Designing a minibinder against a Salmonella BRCT domain

The site on this BRCT domain-containing protein from Salmonella enterica posed a mixed chemical problem: a binder had to satisfy the exposed backbone of a strand, cover hydrophobic side chains and accommodate charges of both signs. All structures and binding effects described here were computed, not measured, and may be mistaken.

Target sequence: MDNIDEAIGIIQRLTDEGRLTIATYEVPTAPTGSKFQGKGVLFTGIRDAQLETQIIAEGGEIKSGISSAVHILVCKDVNTSSGKAKKAREMGIEIIDVLELRRRLL

Starting binder sequence: NPPPEYLPSVRFVVGNKLMVVQLNQPLKKLSKKELKELKKDLDPKKLGELLIRIFEEKEGVKISEKEKKKAMKQLEENFRDVIEEMDEVIENQ

Structure prediction before any mutation:
């Protein structure tokens, strides 16, 4: 027998302690635009669900880790020396900041 | 000005909803022991099924088997990416 109910209790406790955030956001079921068609987007050091939903609406996909499926890394500072930014530069992944992301979504 | 730390998360889309489950602490702040304990218990399939049940409870819905399969694919990829990141952090400690 699965201990799913016990695991839910643990997740609820972590959420209550502020260790974990669980949230849901509305997105379209099909893209309404194509500005990010076929683009995998990864965020580092910044999370913005409204921007993520806008990317999905424009045909993009939000990635959770660096891989060849990532085409754009969004970061707070394009000069960052984080490990993900370093990997992105080595892989030729485009790095932009939030201001540039917002410009592309207009 | 130090670079901002990435917060690990998994995310998946069902219908018109995007669910995000985020750890509110960078992996680098966890000890090697904590990372190994988390990795030991990380089973992408079982955790994915758990998160789908949490989504159903939170949204008050029952998703179809077709939707579950799509969500599980997203979740399994997300969890594997997190495991790779954990391995990198452990290796660099």
């Amino acid at each position: 027998m699965d201990n799913i109910d016990e695991a839910i209790g643990i997740i609820q406790r972590l959420t209550d302690e502020g260790r974990l955030t669980i949230a849901t956001y509305e997105v379209p079921t099909a893209p309404t635009g194509s500005k990010f068609q076929g683009k995998g987007v990864l965020f580092t050091g910044i999370r913005d669900a409204q921007l993520e939903t806008q990317i999905i609406a424009e045909g993009g996909e939000i990635k959770s880790g660096i891989s060849s499926a990532v085409h754009i890394l969004v970061c707070k500072d394009v000069n960052t020396s984080s490990g993900k930014a370093k990997k992105a530069r080595e892989m030729g992944i485009e790095i932009i900041d939030v201001l540039e992301l917002r410009r592309r979504l207009l | 000005n130090p670079p901002p730390e990435y917060l690990p998360s998994v995310r998946f889309v069902v219908g018109n909803k995007l669910m995000v489950v985020q750890l509110n602490q960078p992996l680098k702040k966890l000890s090697k022991k904590e990372l190994k304990e988390l990795k030991k218990d990380l089973d992408p399939k079982k955790l994915g099924e758990l998160l789908i049940r949490i989504f159903e409870e939170k949204e008050g819905v029952k998703i179809s088997e077709k939707e579950k399969k799509k969500a599980m694919k997203q979740l399994e990829e997300n969890f594997r990416d997190v495991i790779e990141e954990m391995d990198e952090v452990i290796e660099n400690q």

The 93-residue binder began with its second strand paired to the target's strand around T21, A23 and Y25, while its second and third helices touched other parts of the surface. Each step made one or more replacements in the current lead and was judged against it.

The first step, E88R in the third helix, was predicted to be harmless but no help. Neither side chain made steady contact with the target, which probably explained why reversing the charge mattered so little. It was not kept.

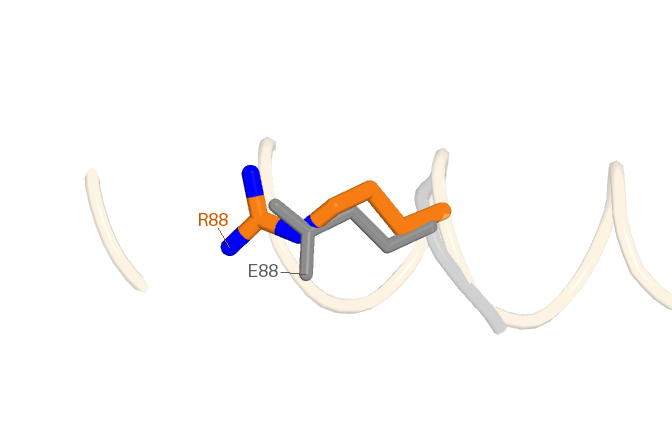
E88R with the old binder laid onto the new pose, the old side chain gray and the new one orange; target residues, blue in the close-ups, are too distant to appear here. The close-ups each come from a single predicted structure, whose polar contacts are dashed; some don't hold up in repeat predictions, and the text doesn't count them.

L50E and K58R, in the second helix, together gave a better predicted binder, which became the current lead. L50 had rested on target I4, A7 and I8, whereas E50 lay against target G9, I10 and I11 and hydrogen bonded to the backbone of I10, I11 and Q12. A carboxylate can accept bonds from exposed backbone NH groups, as leucine cannot. Position 58 meanwhile moved from target A23 to I22, so neither replacement could claim sole credit.

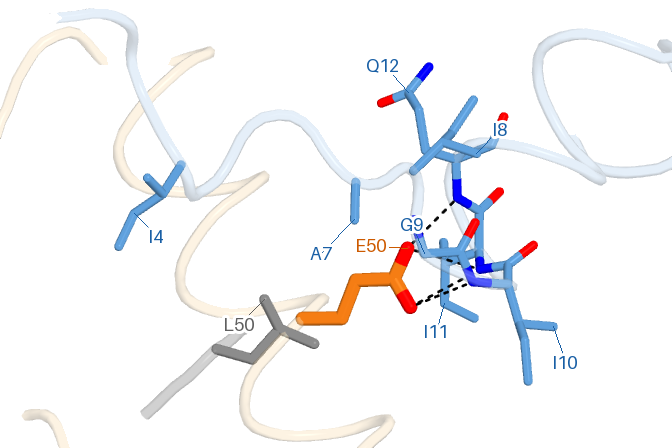
L50E with target I4, A7, I8 and G9 through Q12.

With E50L and E77K, predicted affinity decreased. Leucine returned to target A7 and I8 without the backbone hydrogen bonds, and binder L47 and L51 lost their hold on target I11. Position 77, in the third helix, had no steady contact either way, so suspicion fell mainly on E50L. The lead was unchanged.

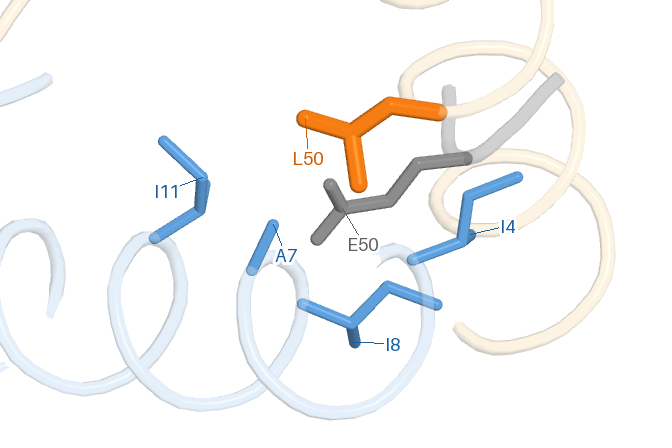
E50L with target I4, A7, I8 and I11, the old binder laid onto the new pose.

The combination of V13I, L18M and N78D was predicted to bind better and was carried forward. In the first strand, I13 only grazed target I56. In the second, M18 kept the backbone pairing with target Y25, while its flexible side chain shifted from that ring to target V27 and A49. In the third helix, D78 gave up a hydrogen bond to target S64, and nearby binder D81 gained a salt bridge with target R47. Their separate contributions were unresolved.

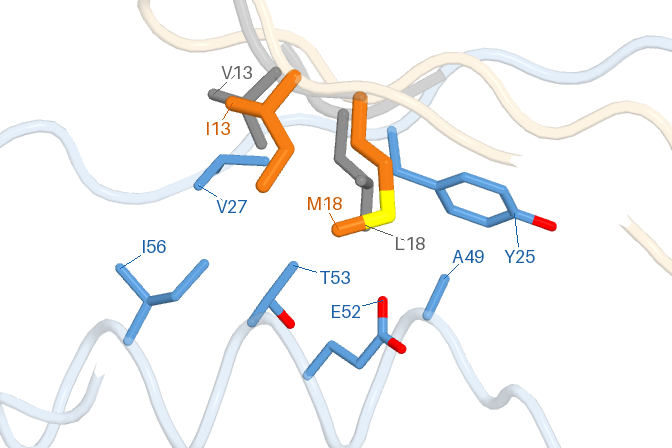
L18M and V13I with target Y25, V27, A49 and I56.

L47T, in the second helix, left predicted affinity about the same and was not adopted. Threonine touched target I10 and I11 just as leucine had, suggesting that a smaller side chain sufficed.

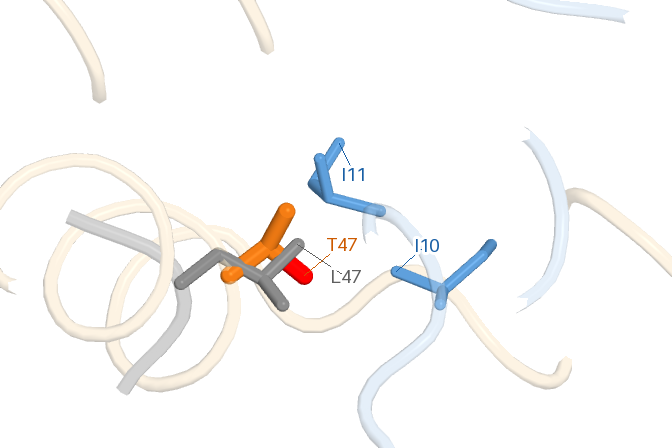
L47T with target I10 and I11.

P3E, E50L and D78N produced a poorer predicted binder and were discarded. Position 3, in the opening loop, made no steady contact, and N78 formed a backbone hydrogen bond with target R47. L50 again forfeited the bonds to the target backbone, and binder L47 and L51 again left target I11. The repetition strengthened the case for E50 without isolating it.

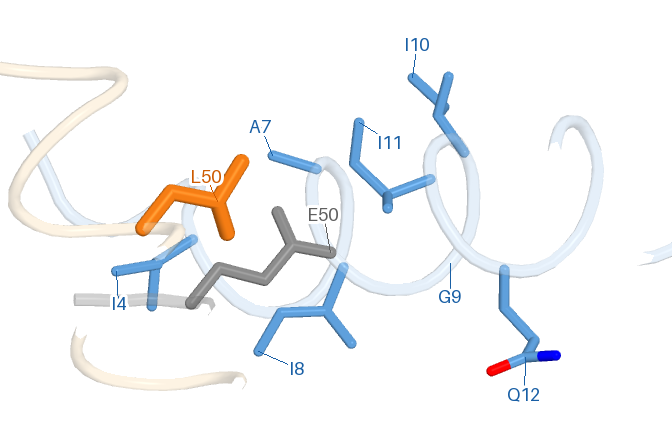
E50L with target I4, A7, I8 and G9 through Q12.

M18H was predicted to be harmful, so methionine stayed. Histidine preserved the pairing with target Y25 and the contact with V27 but lost A49. A rigid, polar ring probably fitted this hydrophobic patch less well than an aliphatic chain.

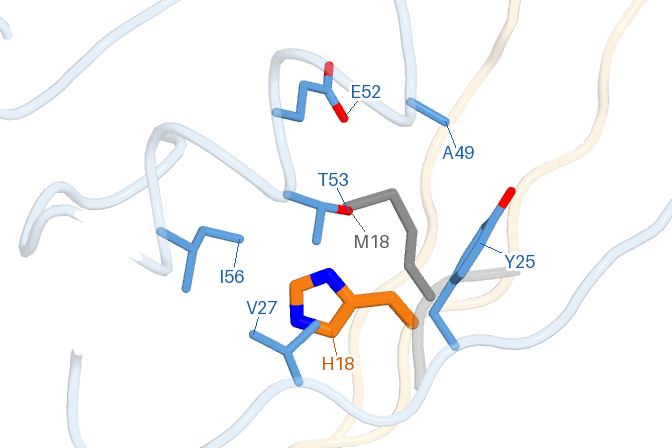
M18H with target Y25, V27 and A49.

After N16L, predicted affinity decreased sharply, and the variant was rejected. N16, in the loop before the second strand, had made a backbone hydrogen bond with target V27; with leucine, the binder could not be placed reliably. Lost side-chain contacts did not explain this, but asparagine adopts turn conformations that leucine disfavors and may have held the loop in shape.

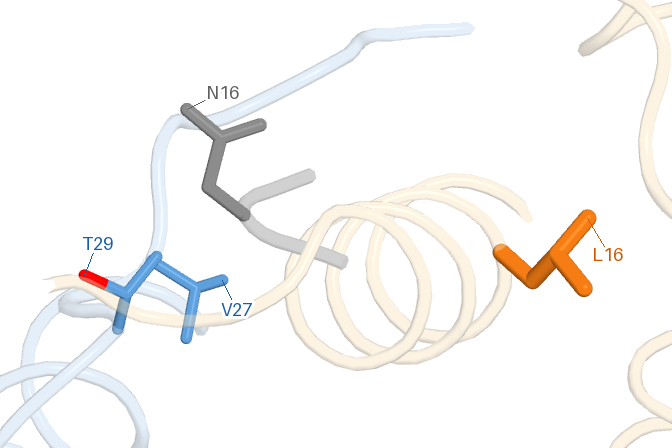
N16L near target V27 and T29, the variant laid onto the earlier design's pose.

Q74Y, E77H and D78S, all in the third helix, were predicted to bind worse as a set and were dropped. Y74 packed against target S64, which glutamine had only brushed. H77 kept target S64 but lost G65, and S78 lost the slight contacts with target R47 and S64. Removing acidic groups near a basic surface was a plausible cause.

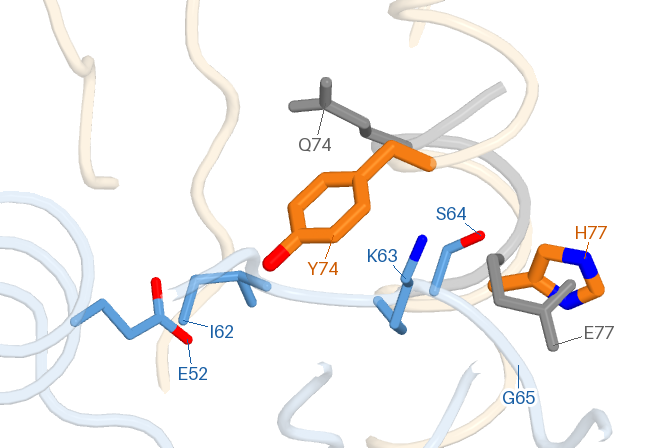
E77H and Q74Y with target I62, S64 and G65.

Predicted affinity increased with E77D, which joined the current lead. Glutamate had lain against target S64 and G65; aspartate retained S64 and formed a salt bridge with target K84. Binder D81 also gained a hydrogen bond to target T44. Since the charge was unchanged, the shorter side chain apparently placed it better.

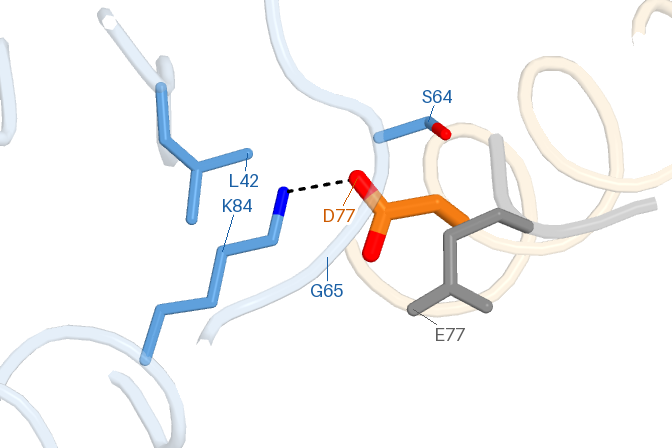
E77D with target S64, G65 and K84.

G15D and D81E together made a much poorer predicted binder and were not retained. Loop residue G15 had grazed target V27, whereas D15 made no steady contact. In the third helix, E81 kept the bonds to target T44, G45 and K84 but lost the salt bridge to R47, and binder D77 lost its bridge to target K84. Either the longer acid or the loss of glycine's flexibility could have been responsible.

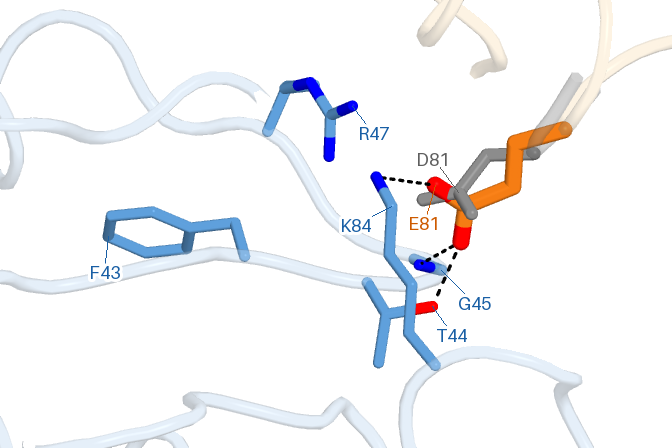
D81E with target T44, G45, R47 and K84.

R11K, D77N and E84D were predicted to be very harmful in combination, and the lead stood. In the first strand, K11 kept the salt bridge with target E52 but no longer touched R47. N77 reduced the salt bridge with target K84 to a hydrogen bond, and the shorter D84, in the third helix, lost the bond to target G83's backbone. Chemically modest changes had thus disturbed several contacts at once.

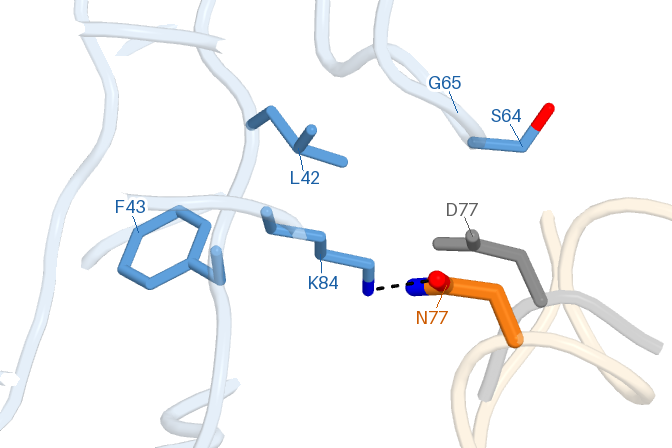
D77N with target S64, G65 and K84.

The variant carrying N16L and Q74N was predicted to bind far worse and was set aside. No dependable pose emerged to show what became of the earlier contacts with target V27 and S64. Because N16L alone had behaved similarly, little could be learned about Q74N.

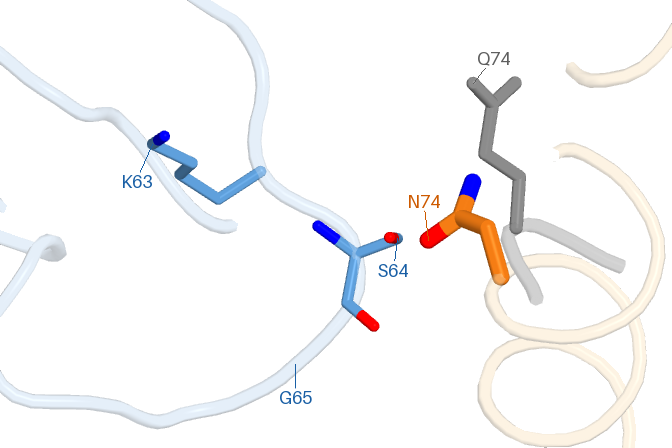
Q74N near target K63, S64 and G65, the variant laid onto the earlier design's pose.

Q74M was predicted to be helpful and became part of the current lead. Glutamine had rested on target S64, while methionine reached target I62. Pairing a flexible nonpolar chain with isoleucine apparently outweighed the loss of a salt bridge between binder K17 and target E26.

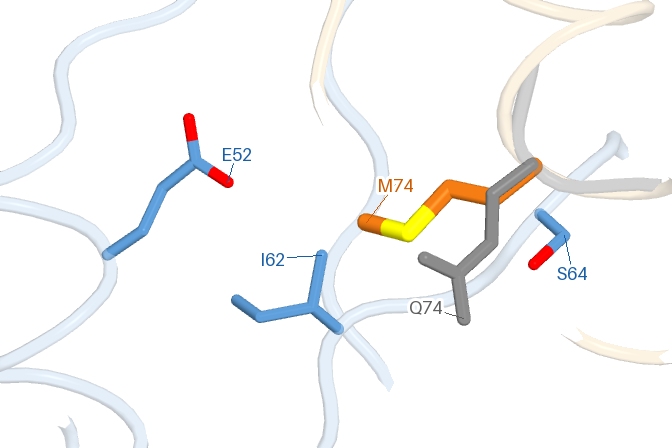
Q74M with target E52, I62 and S64.

D81F caused a large decrease in predicted affinity, and aspartate was retained. D81 had hydrogen bonded to target T44 and the G45 backbone and formed salt bridges with target R47 and K84. Phenylalanine packed against target T44 and R47 but could supply none of those bonds, which likely accounted for the loss.

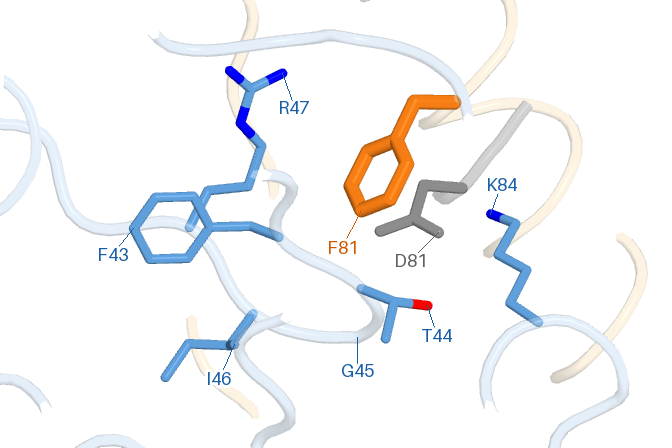
D81F with target T44, G45, R47 and K84.

D78F yielded a far poorer predicted binder and was not kept. In the current lead, D78 formed a salt bridge with target R47; phenylalanine found no steady partner, and binder S9 and R11 also lost touch with that arginine. The acid may have helped organize the contacts around it.

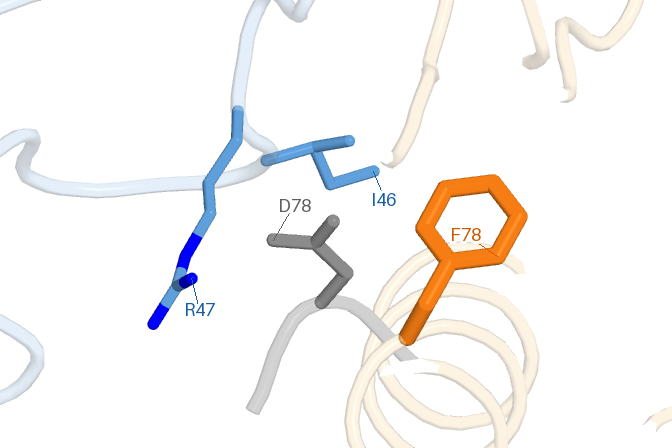
D78F with target I46 and R47.

R11N made little difference to predicted affinity, so arginine remained. Asparagine exchanged the salt bridge with target E52 for hydrogen bonds to target E52 and R47. These may have offset the losses, which included binder D81's salt bridge with target R47.

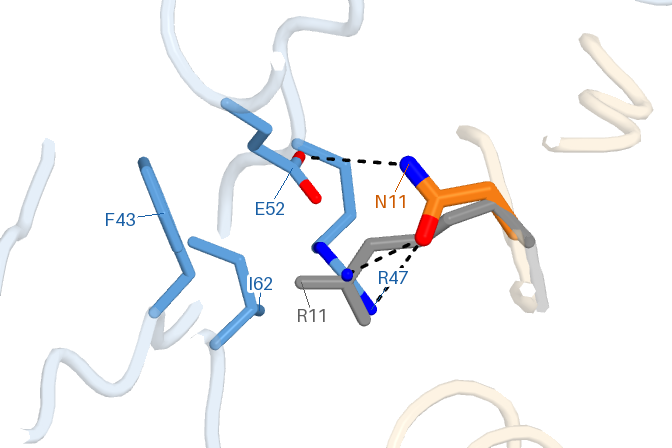
R11N with target R47 and E52.

The best design overall carried V13I, L18M, L50E, K58R, Q74M, E77D and N78D. It was a far better predicted binder than the starting design, with a confidently modelled interface.

Final binder sequence: NPPPEYLPSVRFIVGNKMMVVQLNQPLKKLSKKELKELKKDLDPKKLGEELIRIFEEREGVKISEKEKKKAMKMLEDDFRDVIEEMDEVIENQ

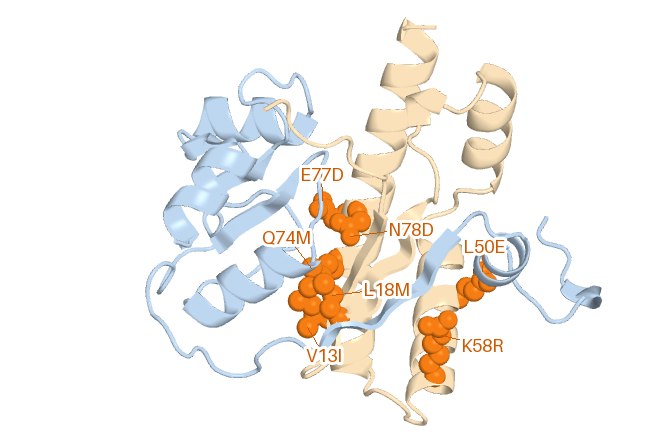
The final complex, with the target pale blue, the binder pale orange and side chains that differ from the start as orange spheres.

The predictions favored a binder whose second strand paired with the target backbone at T21, A23 and Y25, with asparagine at binder position 16 leading into it. They favored methionine at 18, against target V27 and A49, and at 74, against target I62. Glutamate at binder position 50 appeared to suit the backbone of target I10 through Q12, although it was never tested alone. On the third helix, they favored aspartates at 77, 78 and 81, facing target R47 and K84 and, for D81, bonding to target T44 and G45. Binder positions 11, 47 and 88 each tolerated a substitute. The choices to avoid were leucine at 16, histidine at 18, phenylalanine at 78 or 81 and, less certainly, leucine at 50.